The target is galectin from Eptatretus burgeri.

Target sequence: MASLLTVPVPSHYFHILLQNLQPGPCPQDSYVKGTVAERFPLASSRQNILKIVLHEGMQDEETPAHITINVYFFGSLAEEADSTIREADLLALTGFQVTNSPSRKKDGHFHLQLELSKEDHSVVFF

Starting binder sequence: SLSFEEKFERALREFLELSAEITADFKRLLAAGETDPEDELERFIVSMGYNYRIFRNRVAEARQ

Co-folded model of the target and the binder:
Amino acid sequence: MASLLTVPVPSHYFHILLQNLQPGPCPQDSYVKGTVAERFPLASSRQNILKIVLHEGMQDEETPAHITINVYFFGSLAEEADSTIREADLLALTGFQVTNSPSRKKDGHFHLQLELSKEDHSVVFF
Amino acid sequence: SLSFEEKFERALREFLELSAEITADFKRLLAAGETDPEDELERFIVSMGYNYRIFRNRVAEARQ
């Protein structure tokens, strides 16, 4: 099953705001959305890992709710994401796991993070 | 035709093997000193967490 699709997220899916995330699996038929603010080099080891920072909110909006969140891709999905995802891309993510961020809050990002893998049947929509 | 016990033992062996590899990579990267140690620790924690979730999924599958 393809994990990175150049199509919009299905119209019946529910958009979850990052501020409303809860630890655990992504709810059914739900997605988060944001732009790629940073991408990090693919970690080349026995287990491939790609990290990106996703930004929710528009730079020119009057509302001040801008959230950045760490997002990790694992395994073959990390390799595919590394070759496909670019800074400034607008992504919708589904099928992720939500966990507490281990970054001792030094990076200023949200306290939860997203984890995506083929094991979890995660999907990225562009 | 694998039994639950055989599926569990296979899953456990795979978890322990990959955990050892993740640990060895972490130690090697720290010793090389070319990257921020806190970034390496973060990557180690995230990798081990993912490895544990794979193991847990295999055990759950074996119970079905």
């Amino acid at each position: 099953m393809a994990s990175l699709l150049t199509v919009p997220v299905p119209s019946h899916y529910f958009h979850i705001l990052l501020q409303n995330l809860q630890p655990g699996p992504c709810p059914q038929d739900s997605y988060v959305k944001g732009t790629v603010a940073e991408r990090f080099p693919l970690a080349s080891s026995r287990q491939n890992i790609l990290k990106i920072v996703l930004h929710e909110g528009m730079q020119d909006e009057e509302t001040p709710a801008h959230i950045t969140i760490n997002v990790y891709f694992f395994g073959s999905l990390a390799e595919e994401a590394d070759s496909t995802i670019r800074e400034a891309d607008l992504l919708a993510l589904t099928g992720f796991q939500v966990t507490n961020s281990p970054s001792r809050k030094k990076d200023g990002h949200f306290h939860l993070q997203l984890e995506l893998s083929k094991e979890d049947h995660s999907v990225v929509f562009f | 035709s694998l039994s639950f016990e055989e599926k569990f033992e296979r899953a456990l062996r795979e978890f322990l093997e990959l955990s050892a590899e993740i640990t060895a990579d972490f130690k090697r990267l720290l010793a090389a000193g070319e990257t921020d140690p806190e970034d390496e620790l973060e990557r180690f924690i995230v990798s081990m967490g993912y490895n544990y979730r794979i193991f847990r999924n295999r055990v759950a599958e074996a119970r079905q």

Nothing here is measured in a lab: the structures are computed, as is the score that judges each effect.

## Variant 1

What does swapping Y to F at position 50, in the binder's second helix, do?

Prediction: Computed binding goes down, so the starting design remains the incumbent, the best so far. Without the hydroxyl, the ring still touches target Q47, F74 and S117 but not E119. Binder N57 also loses its hydrogen bond to E119.

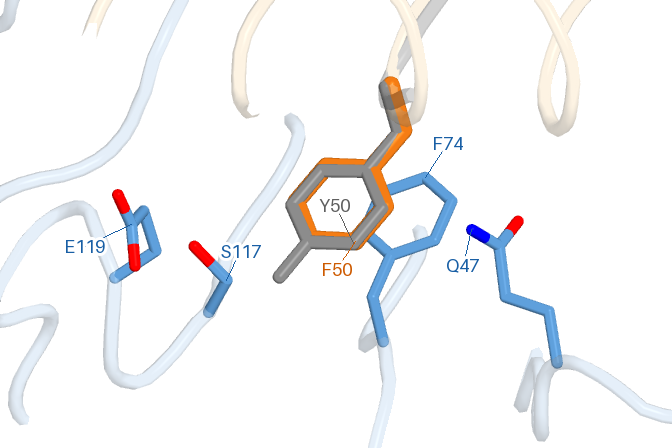
Y to F at position 50 beside Q47, F74, S117 and E119, with the old side chain gray, the new one orange and target residues blue. Dashes in these pictures mark polar contacts in a single prediction; the text follows the consensus of the predictions, so the two can differ.

## Variant 2

What about Y to R at position 50?

Prediction: This is far inferior by the score. The arginine keeps target F74 and forms a salt bridge with E119, but binder I54, N57 and R58 all lose touch with E119. The new charge pair apparently cannot replace the ring and those contacts.

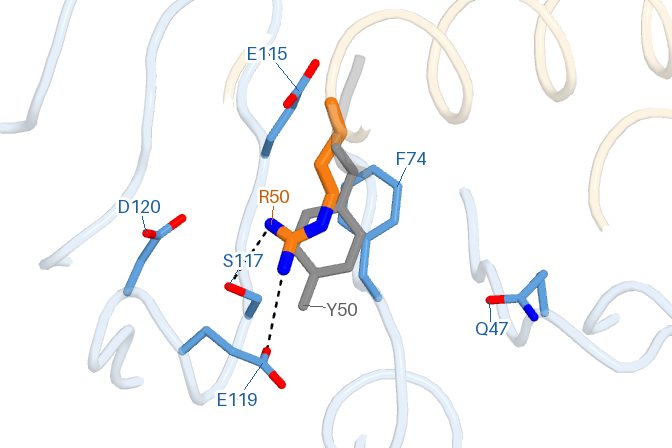
Y to R at position 50, with target F74, S117 and E119.

## Variant 3

How does R to Y at position 43, earlier in that helix, fare?

Prediction: Computed binding goes up, making this the incumbent. Tyrosine keeps arginine's contacts with target A43 and I49 and adds K51, while binder D25 gains a salt bridge to target R46. An uncharged side chain probably suits this greasy spot flanked by positive charges.

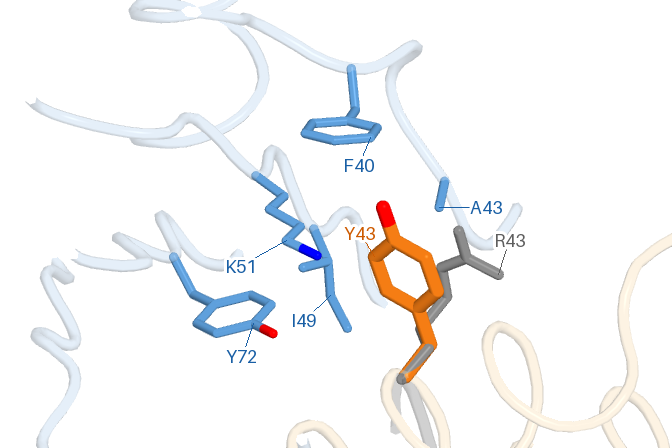
R to Y at position 43, with target A43, I49 and K51.

## Variant 4

What follows from E to P at position 38, near the start of the second helix?

Prediction: The variant is inferior by the score. The glutamate has no stable contact in the incumbent, and proline only grazes target K106. Binder D25 loses its salt bridge to target R46, perhaps because proline alters the backbone.

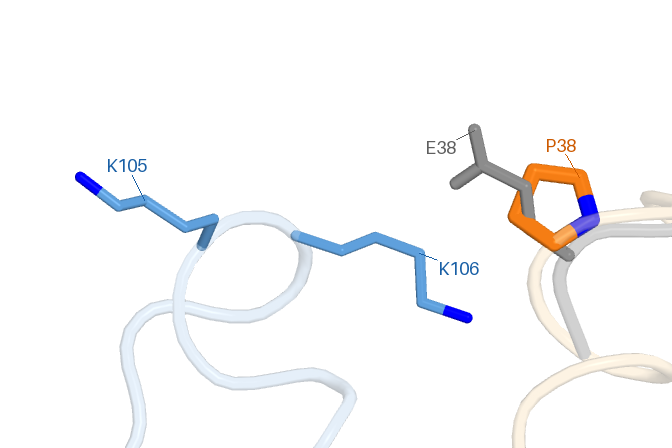
E to P at position 38, with target K105 and K106.

## Variant 5

What if the second helix takes V to T at position 46 and S to L at position 47?

Prediction: The pair is superior by the score and becomes the incumbent. Threonine, shaped like valine, keeps target Y72 and F74 and adds a hydrogen bond to Q113. Leucine rests against target I49 and F74, where serine made little contact. Target R46 trades binder E21 and D25 for L29 and E40. Either swap, or both, could explain the gain.

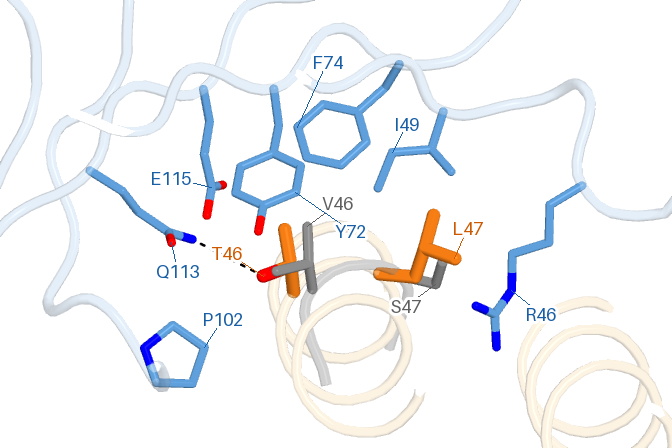
V to T at position 46 and S to L at position 47, with target I49, Y72, F74 and Q113.

## Variant 6

How do Y to H at position 50 and R to Q at position 58, late in the second helix, compare?

Prediction: Together they send computed binding down. Histidine holds target F74 but not S117, and glutamine gives up arginine's salt bridge to E119. Binder R53 also loses target E115. This variant alone cannot divide the blame.

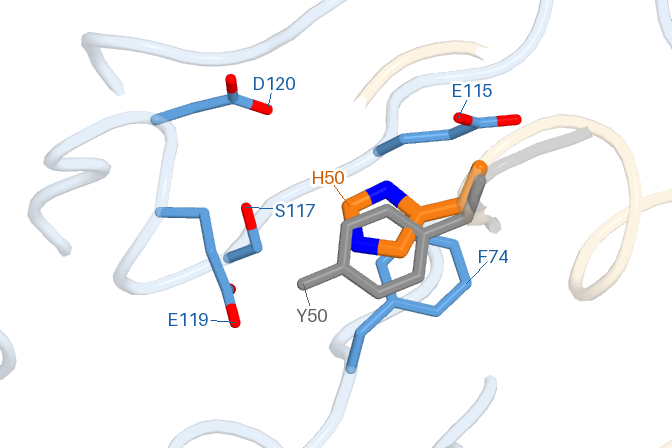
Y to H at position 50, with target F74, E115 and S117.

## Variant 7

What comes of D to Q at position 25, in the first helix, with Y to V at position 50?

Prediction: Computed binding goes down sharply. Glutamine improves on aspartate's glancing contacts, lying against target R46 and hydrogen bonding to N48. Valine touches target F74 and E115 but misses S117. Losing the ring is a plausible cause, though the swaps are not separated.

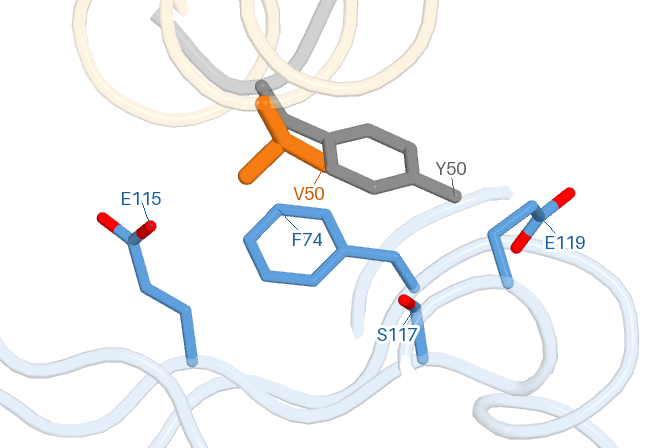
Y to V at position 50, with target F74, E115 and S117.

## Variant 8

What happens with E to Q at position 40 and E to R at position 42, both in the second helix?

Prediction: The result is inferior by the score. Salt bridges from binder E40 to target R46 and binder E42 to target K51 disappear. The binder shifts, and its new arginine pairs with target D107. Removing two acids beside positive residues probably costs more than that pairing returns.

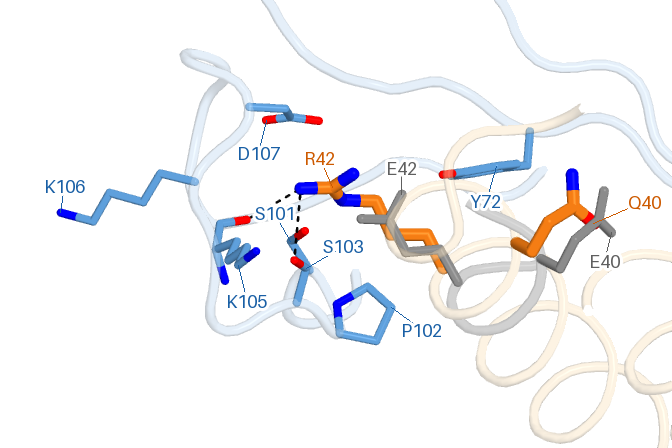
E to R at position 42 and E to Q at position 40, with target P102, S103, K105 and D107.

## Variant 9

What does Y to F at position 50 do in the current incumbent?

Prediction: The score is about level, and the incumbent stays. Both rings touch target F74 and S117. Binder I54 gains contact with target E119 as R58 loses it. Tyrosine does not contact E119 in this background, which may explain why its hydroxyl is now dispensable.

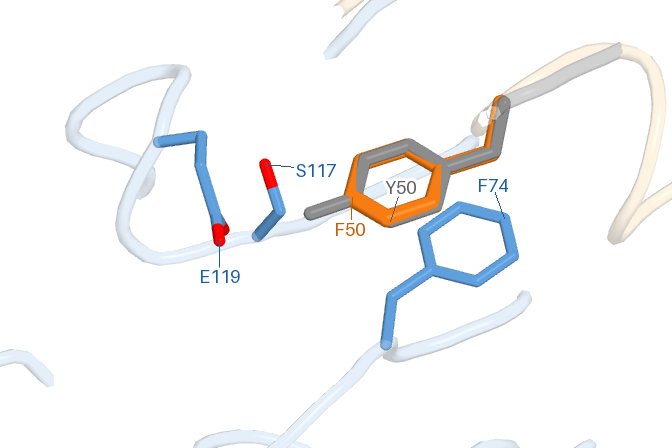
Y to F at position 50, with target F74, S117 and E119.

## Variant 10

How does the binder take D to Y at position 25 with I to H at position 54, one in each helix?

Prediction: By the score, it is far inferior. The new side chains sit more fully against target R46 and E119, respectively. However, binder L29, E42 and L47 lose their packing with target R46, P102 and I49, so the added bulk may disturb the fit.

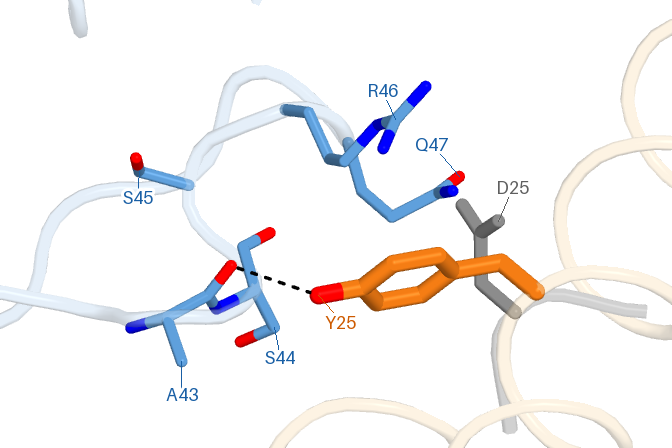
D to Y at position 25, with target S45 and R46.

## Variant 11

What is the effect of G to K at position 49, midway along the second helix?

Prediction: Computed binding goes down a long way. Glycine has no lasting contact, whereas lysine hydrogen bonds to target T99 and the N100 backbone. Meanwhile, binder E42 loses its hydrogen bond to target S103, and R58 its bridge to E119. A long side chain here may unsettle the helix's position.

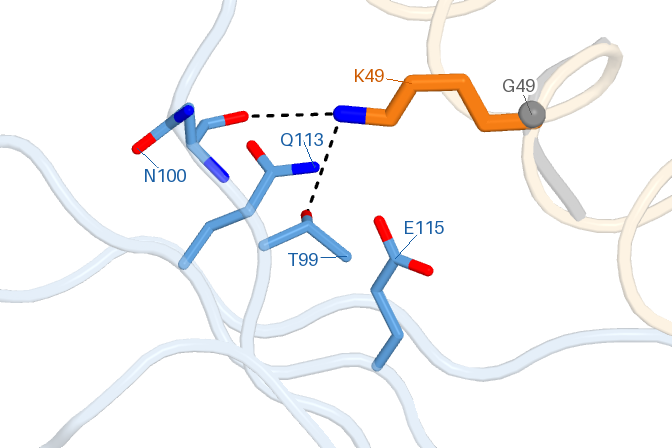
G to K at position 49, with target T99 and N100.

## Variant 12

What about R to K at position 28, in the first helix, with Y to L at position 43?

Prediction: Computed binding is essentially unchanged, so neither swap is kept. Lysine leans on target S45, which arginine only brushes. Leucine keeps target R46, I49 and Y72 but loses K51, suggesting that an aromatic ring is not essential here.

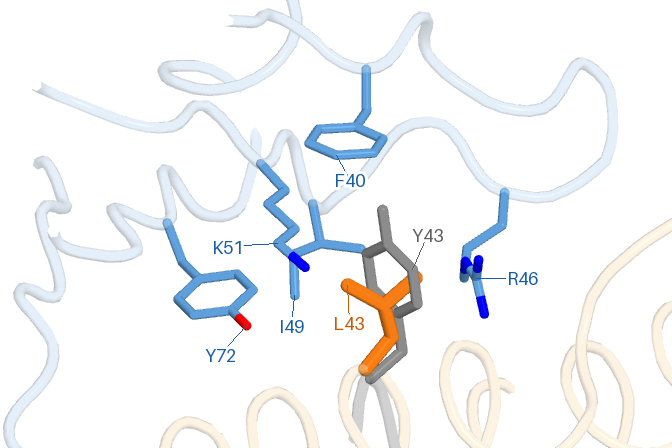
Y to L at position 43, with target R46, I49, K51 and Y72.

## Variant 13

What does Y to H at position 50 do alone?

Prediction: It is inferior by the score. Target S117 is again lost, as are the bridges from binder R53 to target E115 and R58 to E119. Histidine thus suffices for a drop without the swap at position 58, perhaps because its ring is smaller and more polar.

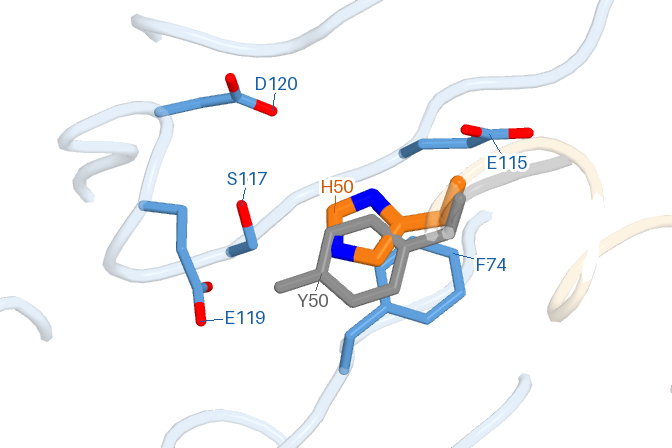
Y to H at position 50, with target F74, E115, S117 and E119.

## Variant 14

How does Y to W at position 43 turn out?

Prediction: Computed binding goes down steeply. Tryptophan keeps target I49 and K51 and reaches F40, but leaves R46 and Y72, which tyrosine and leucine both touch. Its double ring is probably too large to sit the same way.

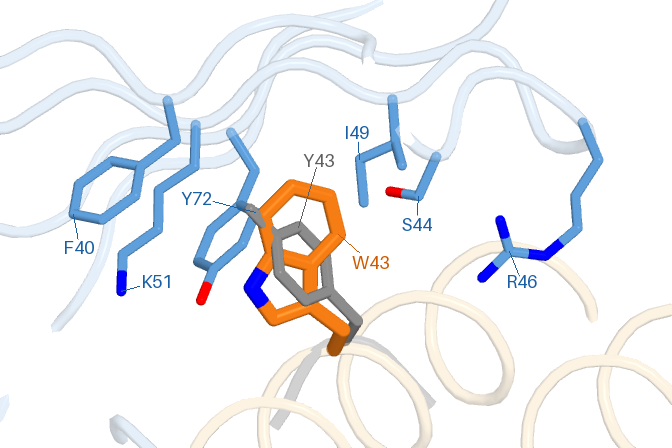
Y to W at position 43, with target F40, R46, I49, K51 and Y72.

## Variant 15

What happens with E to D at position 42?

Prediction: Computed binding goes up, and this becomes the incumbent. The shorter acid keeps its hydrogen bond to target S103 but gives up K51 and P102. Binder D25 now packs against target R46, and D39 against K105. A closer fit to these loops may outweigh the lost salt bridge, though the contacts do not settle it.

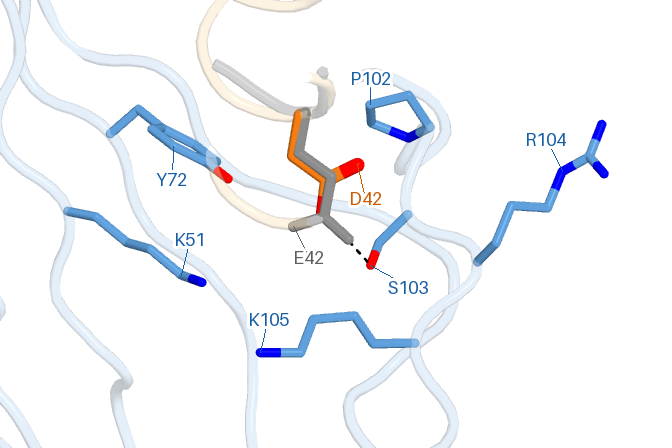
E to D at position 42, with target K51, P102, S103 and K105.

## Variant 16

What does R to V at position 28 change?

Prediction: The score hardly moves, and the incumbent stands. Arginine's hydrogen bond to the target S45 backbone gives way to a faint touch from valine, so that bond seems to contribute little.

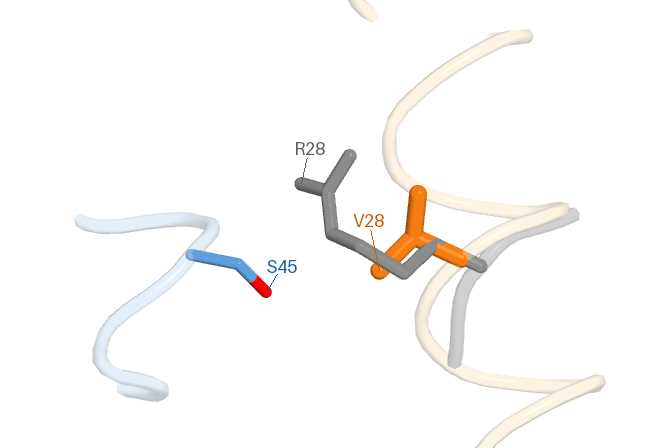
R to V at position 28, with target S45.

## Variant 17

How does T to L at position 46 fare?

Prediction: The swap is far inferior by the score. Leucine keeps target Y72 and F74 and adds I49, but cannot hydrogen bond to Q113. Binder D42 loses target S103, and D39 its packing against K105. The site appears to prefer something compact.

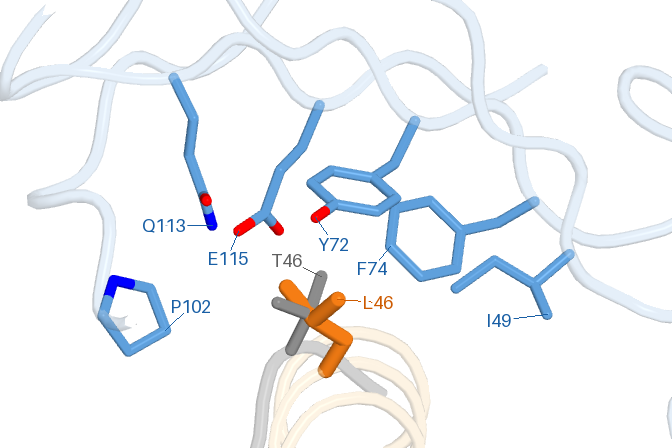
T to L at position 46, with target I49, Y72, F74 and Q113.

## What the target wants

Variant 15 is the overall best, far superior to the start by the score, with a confidently predicted interface. It carries E to D at position 42, R to Y at position 43, V to T at position 46 and S to L at position 47.

Final binder sequence: SLSFEEKFERALREFLELSAEITADFKRLLAAGETDPEDELDYFITLMGYNYRIFRNRVAEARQ

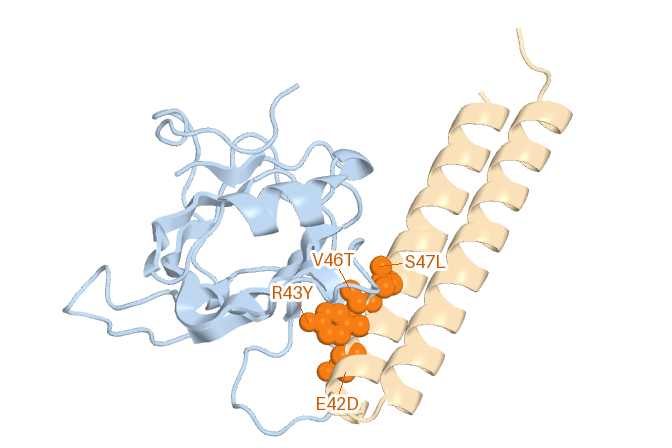
The final complex, with the target pale blue, the binder pale orange and side chains that differ from the start as orange spheres.

The predictions favor a second helix that covers target I49, Y72 and F74. Binder position 43 suits tyrosine, and seemingly leucine. A compact threonine at 46, reaching target Q113, does well together with leucine at 47. Position 50 wants a six-membered aromatic ring, with tyrosine the safer choice.

Around this core, the modelled interface has a short acid at binder position 42 against target S103, and binder D36, D39 and E40 paired with target K105 and R46. At the other end, binder R53, N57 and R58 meet the target's acidic E115, E119 and D120. Position 28 appears tolerant.

The predictions disfavor proline at 38, tryptophan at 43, leucine at 46, lysine at 49, histidine or arginine at 50, and removing the acids at 40 and 42 together. New contacts do not guarantee better computed binding, especially when established ones are lost.